# How a small helical binder meets MraZ around Phe73

What stands out on this face of the target? Phe73, an aromatic residue on a target helix, is touched by three side chains of the starting binder's second helix: Met34, Leu35 and Phe38. The target is MraZ, a bacterial transcriptional regulator, and the binder is a 75-residue bundle of three helices.

Target sequence: MLFRGRSHRSLDPKGRLMLPPEFRDILLSRSEEGKLVLTSFDGCVVGYPYPDWVEFEDKFNRLKNPSRKMRDFRRLVIGGAEEMTADPQGRVRVSRSHMDYAGLTKDVVLVGQGSRFEIWDQSKFDAIVAQDFDDVTEELAESGIDFCF

Starting binder sequence: QTEEEREFEEALREAREYYHENDLTDADFELLVMLIAFLAETANPEQYEELREFYREILRRHLRRQRRRRRRRRQ

This is the structural model for those sequences.
């Protein structure tokens, strides 16, 4: 089962948001008690089922002899990792540090990304999808790649 | 050459070494894409083009790997 689609949600004053039912089902199917990890990356909050996080962290730890930029990357992604389970109502809590990193306000969108999902500030995400991709799309289509940077 | 340029070159070299030393499972591919995105945040236009070329390379290899996995599962 894969995380797909977009779902508009609201953060409450305590930083909690309701997971889409489809995302909760995926977490429960892939992880004991639906355990997940949230971290910060690429201007958003990123969520992984716990077993997928463990595999990713293992691959990440294979990076040897880290440069300054690689150490900063580790500080952001590994250092920001927080394990949790959804509460009985299906809510997860986004920490203050993650909300600050991603610039999250009340209105957010959860975006499925296959093996993981993302939490974006709604306005920030709207600006991203409003960009003109024509030049990049034509170049990538000619190479057989669908890519967005 | 500035210190920032050297740090970019070192990090990209590390990512390329990882790329060549591994079979690129889905988790390996995700790691490399995240590293590319991270490096792109401070990349100048020339550096950004290097990252785009590297991304194309890893994506083509990853897609070939996925097609081979599908064939083996059908058998």
């Amino acid at each position: 089962m894969l995380f797909r689609g977009r779902s508009h949600r609201s953060l409450d004053p305590k930083g909690r948001l309701m997971l889409p039912p489809e995302f909760r089902d995926i977490l429960l199917s892939r992880s004991e008690e639906g355990k997940l990890v949230l971290t910060s990356f690429d201007g958003c909050v990123v969520g992984y089922p716990y077993p997928d996080w463990v595999e990713f962290e293992d691959k990440f730890n294979r990076l040897k002899n880290p440069s300054r930029k690689m150490r900063d990357f580790r500080r952001l992604v590994i250092g920001g990792a927080e394990e949790m389970t959804a509460d009985p109502q299906g809510r997860v809590r986004v920490s203050r540090s993650h909300m600050d990193y991603a610039g999250l306000t009340k209105d957010v969108v959860l975006v499925g990304q296959g093996s993981r999902f993302e939490i974006w500030d709604q306005s920030k995400f709207d600006a991203i999808v409003a960009q003109d991709f024509d030049d990049v799309t034509e170049e990538l289509a000619e190479s057989g790649i669908d890519f967005c940077f | 050459q500035t210190e920032e340029e050297r740090e970019f070159e070192e990090a990209l070299r590390e990512a390329r070494e990882y790329y060549h030393e591994n079979d690129l499972t889905d988790a390996d591919f995700e790691l490399l894409v995240m590293l590319i995105a991270f490096l792109a945040e401070t990349a100048n236009p020339e550096q950004y083009e290097e990252l785009r070329e590297f991304y194309r390379e890893i994506l083509r290899r990853h897609l070939r790997r996925q097609r081979r996995r599908r064939r083996r599962r059908r058998q």

How far can the results be trusted? Every structure here is a computed model, and every effect on binding comes from a calculated interface score, not from an experiment. Each design below edits the parent sequence, meaning the best design so far. Its edits are carried forward only if it comes out ahead.

## The second helix over Phe73

What happens when E10Q, on the binder's first helix, joins L31Y and F38H on its second?

This design is a far poorer predicted binder than the parent sequence. In the parent, binder Leu31 lies against the target's Phe56, Lys59 and Phe60, while binder Phe38 covers Lys69, Asp72 and Phe73; Glu10 only grazes Ser67. The edited binder can't be placed reliably, so its new contacts are unknown. Histidine is more polar than phenylalanine and may suit Phe73 less well, but three edits share the result.

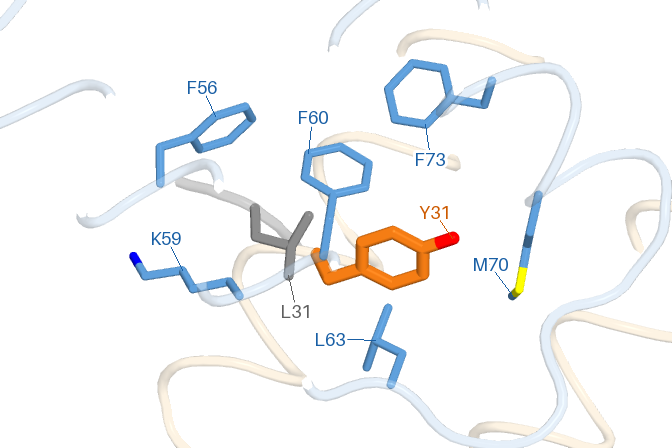
Close-up of L31Y, with the old side chain in gray, the new one in orange and the target's Phe56, Lys59, Phe60, Leu63, Met70 and Phe73 in blue. Dashes in these pictures mark polar contacts in a single prediction; a bond that most other predictions lack is treated as absent in the text.

And if the same helix takes L35R, I36P and F38W together?

The design comes out far behind in the prediction. Binder Leu35 starts against the target's Met70 and Phe73, next to Phe38 on Lys69, Asp72 and Phe73; Ile36 has no lasting contact with the target. After the edits, the model gives no dependable position for any of the three. A likely contributor is the charge that L35R brings to a greasy spot, though the other two edits can't be ruled out.

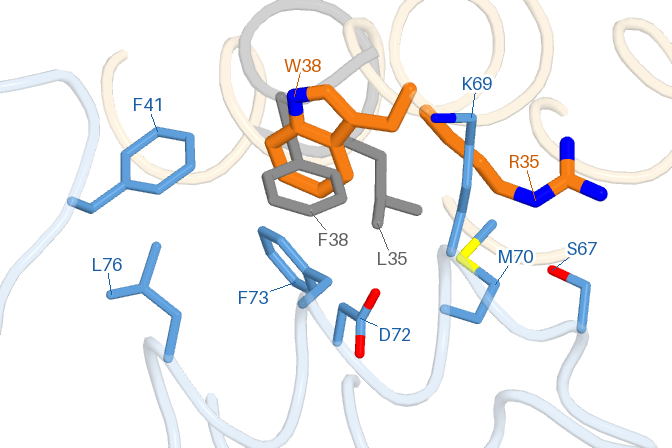
Close-up of F38W and L35R, laid onto the earlier design's pose, with the target's Phe41, Ser67, Lys69, Met70, Asp72, Phe73 and Leu76.

## Glu30, beside Tyr48 and Arg116

Does the binder gain from E10P on helix 1 plus E30K on helix 2?

It is a far poorer predicted binder. Glu30 begins with a hydrogen bond to the target's Tyr48 and a salt bridge to its Arg116; Lys30 has neither and rests on Phe149 instead. Pro10 still only brushes Ser67. Elsewhere the binder gains a salt bridge from Glu3 to Arg68, and hydrogen bonds from Glu7 and Glu14 to the target's backbone at Arg68 and Lys64. These don't make up the deficit, perhaps because E30K puts a positive charge near Arg116.

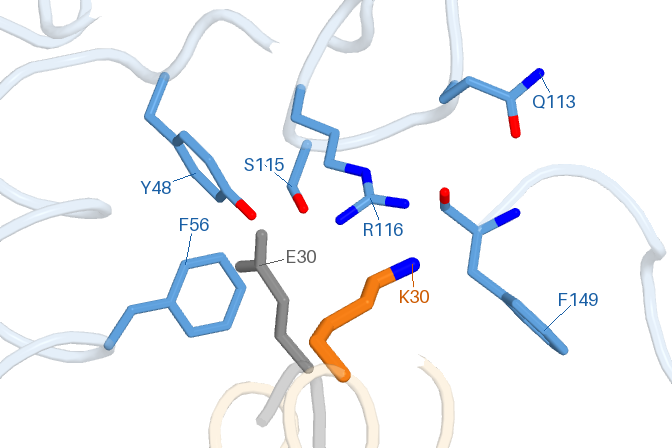
Close-up of E30K, with the target's Tyr48, Phe56, Gln113, Ser115, Arg116 and Phe149.

What if position 30 becomes aromatic, with E30W alongside E4Q and F38M?

In the prediction, this design too falls far behind the parent sequence. The starting contacts are Glu30 with the target's Tyr48 and Arg116, Phe38 with Lys69, Asp72 and Phe73, and a faint touch of Glu4 on Lys69. None can be followed into the edited design, whose placement is too uncertain to read. Tryptophan carries no negative charge to offer Arg116, which may matter, but the edits aren't tested apart.

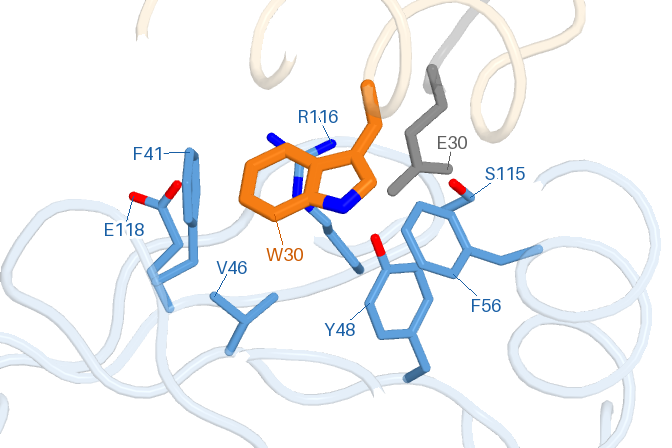
Close-up of E30W, with the target's Phe41, Val46, Tyr48, Phe56, Ser115, Arg116 and Glu118.

## Around Met70 and Phe60

How does the pair E10Q and L35I fare, one edit on each of the binder's first two helices?

The design is a better predicted binder and becomes the new parent sequence. Gln10 now rests properly on the target's Ser67, which Glu10 merely grazed. Ile35 keeps its hold on Met70 but exchanges Phe73 for Leu63. Binder Glu7 also gains a hydrogen bond to the backbone of Arg68, while Glu30 loses its packing against Tyr48. The contacts don't show which edit brings the gain.

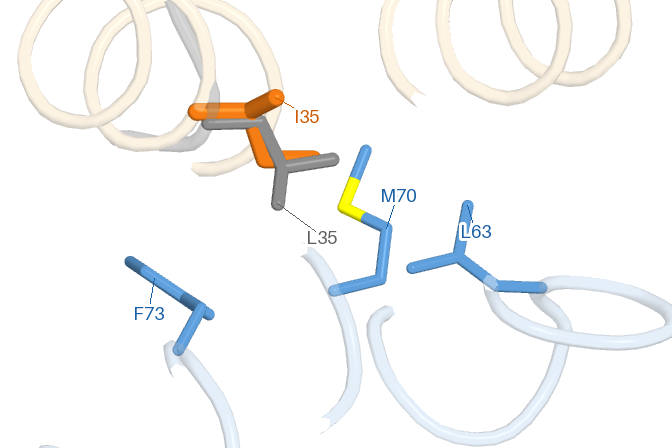
Close-up of L35I, with the target's Leu63, Met70 and Phe73.

Can position 31 carry a charge, as in L31E, here combined with R56I on helix 3?

This design comes out far behind in the prediction. Leu31 had been set against the target's Phe56, Lys59 and Phe60, and binder Arg56 had formed a salt bridge with Glu139. The model now settles on no trustworthy arrangement. A charged glutamate probably sits poorly beside two phenylalanines, yet the loss of Arg56 could also contribute.

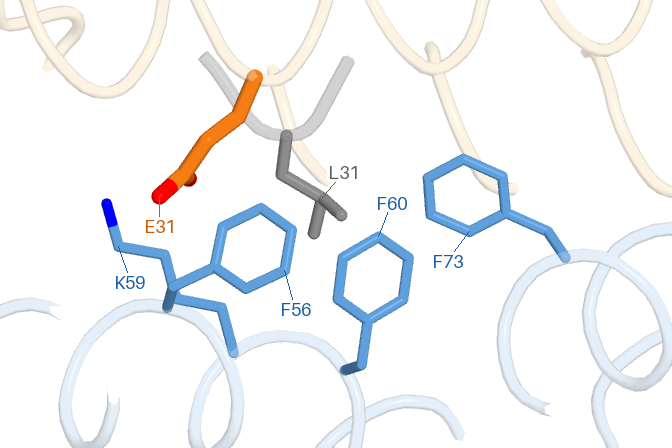
Close-up of L31E, with the target's Phe56, Lys59, Phe60 and Phe73.

## The first helix along Arg68 and Lys69

What does E7V do on helix 1, paired with Y55W on helix 3?

It makes a far poorer predicted binder. Val7 still lies against the target's Arg68 and Lys69, but the hydrogen bond that Glu7 makes to the backbone of Arg68 is gone. Trp55 gains packing on Glu139, where Tyr55 had no lasting contact. Valine's side chain can't hydrogen-bond, which may explain part of the drop; the share due to Y55W is unknown.

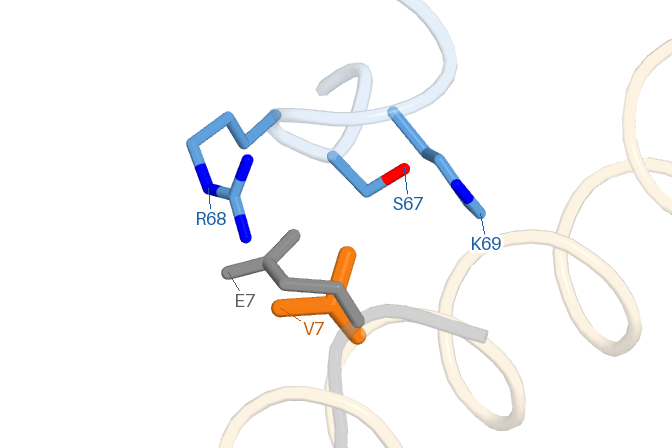
Close-up of E7V, with the target's Ser67, Arg68 and Lys69.

Is a smaller side chain any different, with E7A joined by R67Y on helix 3?

The design is a poorer predicted binder, by a plain rather than a large margin. Ala7 touches only the target's Lys69, giving up both the packing on Arg68 and the hydrogen bond to its backbone. Tyr67 finds a new contact with Cys148, but binder Gln10 slips off Ser67. Alanine is small and nonpolar, so it probably can't replace what Glu7 does.

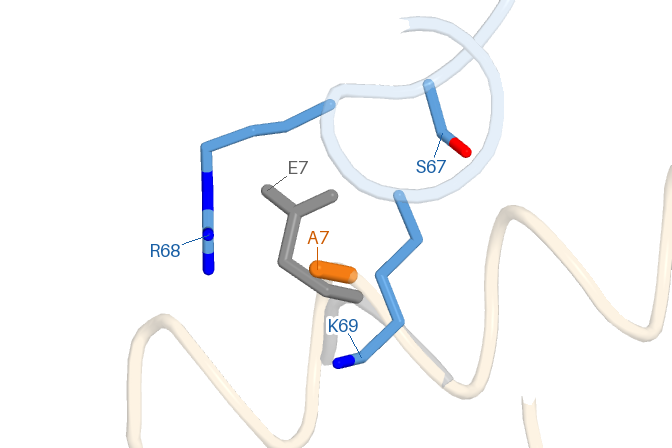
Close-up of E7A, with the target's Ser67, Arg68 and Lys69.

What if the acid at position 7 is kept but shortened, by E7D, while A11V and E14Q alter the same helix?

This design lands far behind the parent sequence in the prediction. Asp7 keeps only Lys69 and loses the hydrogen bond to the target's backbone at Arg68, possibly because its side chain is shorter. Val11 holds Met70 but not Lys69. Glu14 had packed on Pro66 and Met70 and hydrogen-bonded to Ser67; Gln14 just skims Leu63, Asn65 and Met70. A new hydrogen bond from binder Glu30 to Ser115 doesn't offset this.

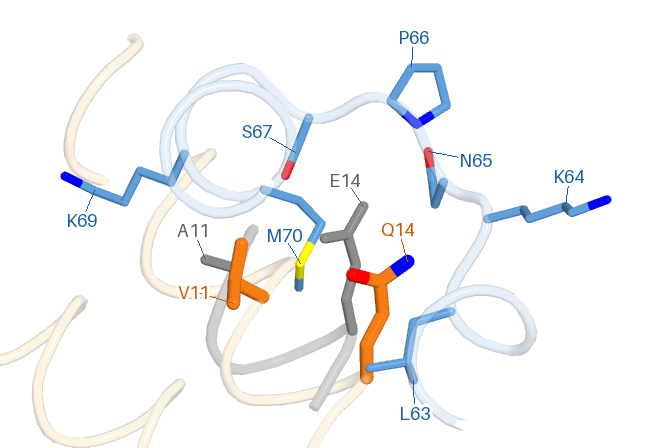
Close-up of E14Q and A11V, with the target's Leu63, Lys64, Asn65, Pro66, Ser67, Lys69 and Met70.

## From Phe41 to the Lys64–Ser67 loop

Would the middle of helix 2 accept M34R, with R56Q on helix 3?

It is a far poorer predicted binder. Met34 sits among the target's Phe41, Phe56 and Phe73. Arg34 keeps Phe41 and Phe73 and adds a hydrogen bond to Tyr48, but it also lies close to Arg116, where like charges likely repel. Gln56 loses the salt bridge to Glu139, and binder Glu14 loses a hydrogen bond to Ser67, so the blame can't be assigned to one edit.

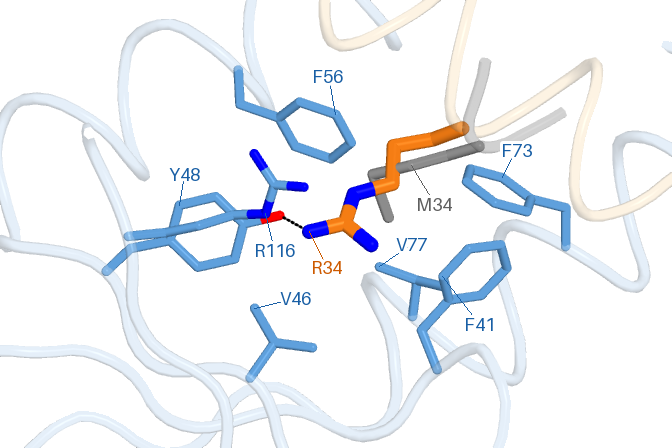
Close-up of M34R, with the target's Phe41, Val46, Tyr48, Phe56, Phe73, Val77 and Arg116.

What follows from E14N and Y18F on helix 1 together with E30D on helix 2?

The design comes out ahead in the prediction and is the new parent sequence. Asn14 hydrogen-bonds to Ser67 and to the target's backbone at Lys64, Asn65 and Ser67. Phe18 leaves Arg62 and Leu63 for Phe56, Lys59 and Phe60, a greasier setting that may suit a side chain without a hydroxyl. Asp30 trades the salt bridge with Arg116 for a hydrogen bond to Ser115. Gln10 and Glu17 gain hydrogen bonds to the loop's backbone, while Ala11 and Ala27 lose some packing. No single edit can claim the gain.

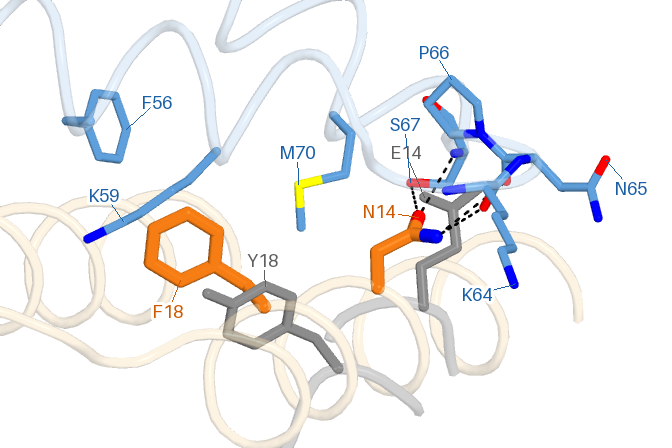
Close-up of E14N and Y18F, with the target's Phe56, Lys59, Lys64, Asn65, Pro66, Ser67 and Met70.

How does the binder respond to Q10E on helix 1, T25D in the loop that follows and A37I on helix 2?

It is a poorer predicted binder, though not drastically so. Glu10 loses the hydrogen bond to the target's backbone at Asn65 and barely meets Ser67. Asp25 forms a salt bridge with Lys59 but comes near Glu55, whose like charge may cancel some of the benefit. Ile37 adds Asp42 to the existing contact with Phe41. The whole pose shifts, and binder Glu7 loses its hydrogen bond to Arg68's backbone, so the cause is hard to isolate.

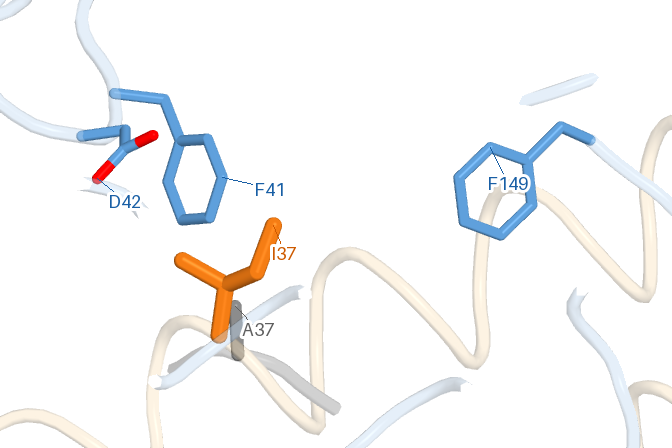
Close-up of A37I, with the target's Phe41, Asp42 and Phe149.

## Lys59 and the far end of the site

What do N22W in the loop, D28K on helix 2 and R52I on helix 3 do together?

They leave the design far behind in the prediction. Trp22 covers the target's Phe56 as well as Lys59. Lys28 gives up the salt bridge to Lys59 and makes one with Glu55 instead. Ile52 loses Arg52's contact with Phe149, and the hydrogen bond from Asp23's backbone to Lys59 also disappears. With one salt bridge exchanged for another, the contacts don't fully explain so large a drop.

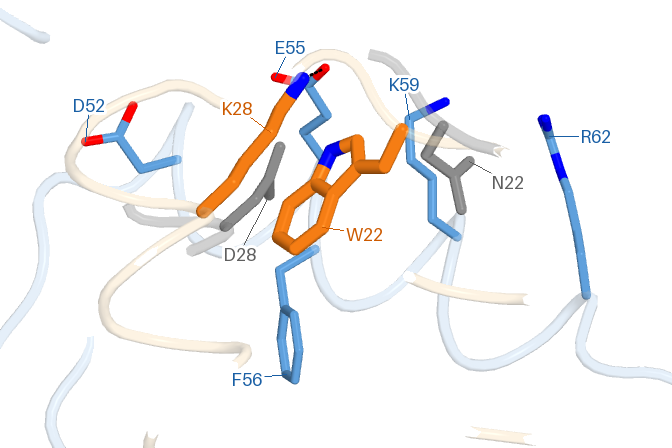
Close-up of D28K and N22W, with the target's Asp52, Glu55, Phe56, Lys59 and Arg62.

And F29L on helix 2, with Y55R and R65Y on helix 3?

This is a better predicted binder, and it takes over as the parent sequence. Positions 29 and 65 have no lasting contact with the target before or after. Arg55 leaves the target's Phe147 and Phe149 and only skims Glu139. Elsewhere, binder Arg52 gains a salt bridge with Glu139, Leu59 reaches Ile145 and Asn14 reaches Pro66, while Ile36 and Ala40 lose Phe149. The contacts point both ways and leave the gain only partly explained.

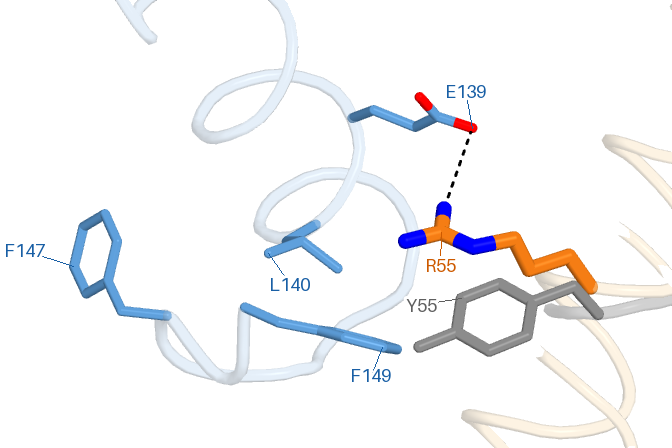
Close-up of Y55R, with the target's Glu139, Leu140, Phe147 and Phe149.

## Ser67 and Phe41

What becomes of Q10E and A37I when R64E on helix 3 accompanies them?

The design is a far poorer predicted binder. Glu10 again loses the hydrogen bond to the target's backbone at Asn65 and most of its contact with Ser67; an uncharged side chain may simply suit these uncharged neighbors better. Ile37 packs on Phe41 and Asp42, where Ala37 barely reaches Phe41. Position 64 touches nothing steadily in either version. Binder Asn14 and Asn22 each lose a hydrogen bond, to Asn65's backbone and to Arg62.

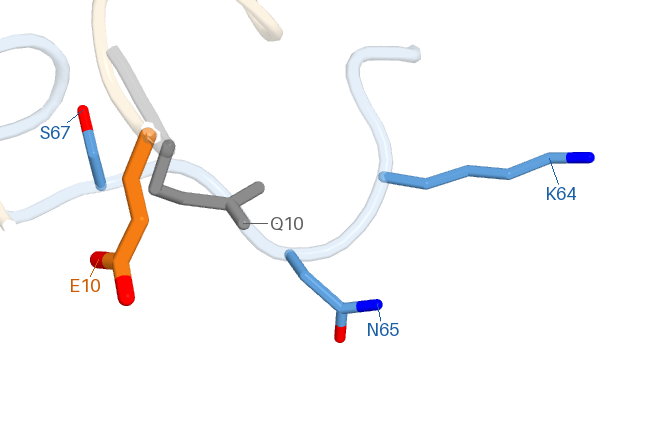
Close-up of Q10E, with the target's Lys64, Asn65 and Ser67.

Does Q10E do any differently beside E41K, at the end of helix 2?

It comes out far behind in the prediction. Lys41 does find partners, packing on the target's Phe41 and forming a salt bridge with Asp42. But Glu10 again only grazes Ser67, and binder Asn14 loses both Pro66 and its hydrogen bond to Asn65's backbone. The weakened hold on the loop probably outweighs the new salt bridge.

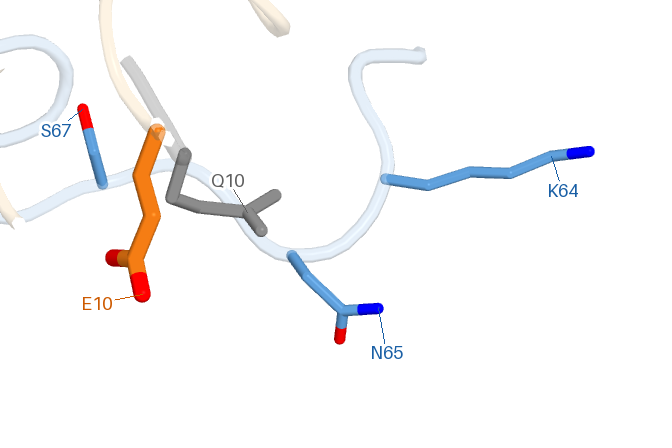
Close-up of Q10E, with the target's Lys64, Asn65 and Ser67.

And A37I with Gln10 left in place, alongside E4K and L12F on helix 1?

This design is a far poorer predicted binder. Ile37 packs on the target's Phe41 more fully than Ala37 does, while positions 4 and 12 have no steady contact before or after. The losses lie elsewhere: Glu7's hydrogen bond to Arg68's backbone, Asn14's packing on Pro66 and Asn22's hydrogen bond to Arg62. Isoleucine's extra bulk may disturb the fit, though the other two edits could do so too.

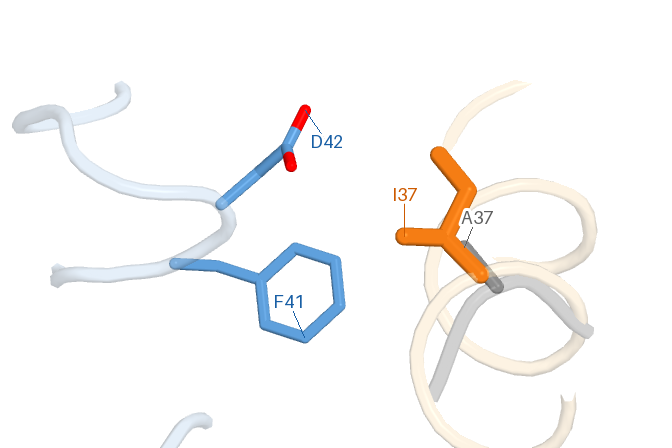
Close-up of A37I, with the target's Phe41 and Asp42.

## What this target wants from a binder

Which design stands at the end? The best is the parent sequence that gained F29L, Y55R and R65Y, on top of E10Q, L35I, E14N, Y18F and E30D. It is a far better predicted binder than the starting design, and its modelled interface is confident.

Final binder sequence: QTEEEREFEQALRNAREFYHENDLTDADLDLLVMIIAFLAETANPEQYEELREFRREILRRHLRYQRRRRRRRRQ

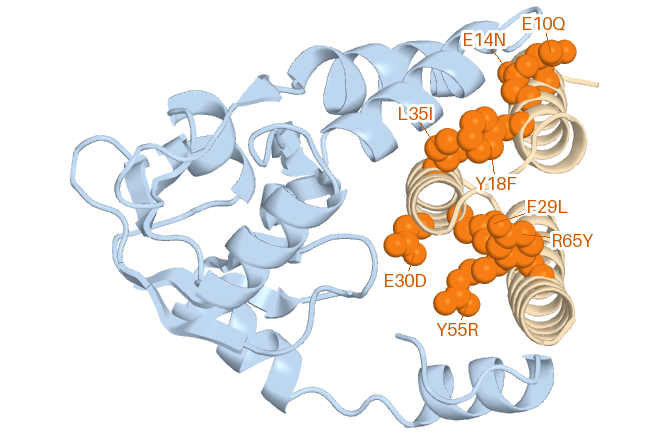
The whole final complex, with the target in pale blue, the binder in pale orange and the side chains that differ from the start as orange spheres.

Which positions carry the interface? The predictions favor a greasy strip on helix 2, where Leu31, Met34, Ile35 and Phe38 cover the target's Phe41, Phe56, Met70 and Phe73, with Phe18 on helix 1 adding to it at Phe56 and Phe60. Charge at 31, 34 or 35 appears only in designs that fall far behind, as does every replacement tried for Phe38, always with other edits present.

What does the loop from Lys64 to Ser67 ask for? Polar side chains that hydrogen-bond to its backbone: Gln10, Asn14 and Glu17. Glu10 is best avoided, since each return to it accompanies a loss. Nearby, Glu7 is worth keeping, because valine, alanine and aspartate all lose its hydrogen bond to Arg68's backbone.

Where does charge help? The modelled interface pairs Asp28 with Lys59, and Arg52 and Arg56 with Glu139 and Glu142. Position 30 seems to want an acid near Ser115 and Arg116; lysine and tryptophan both appear in far poorer designs. Position 37 looks best kept small, as isoleucine gains contacts there yet never comes out ahead. Because most edits were tried in company, these remain leanings of the predictions, not proven rules.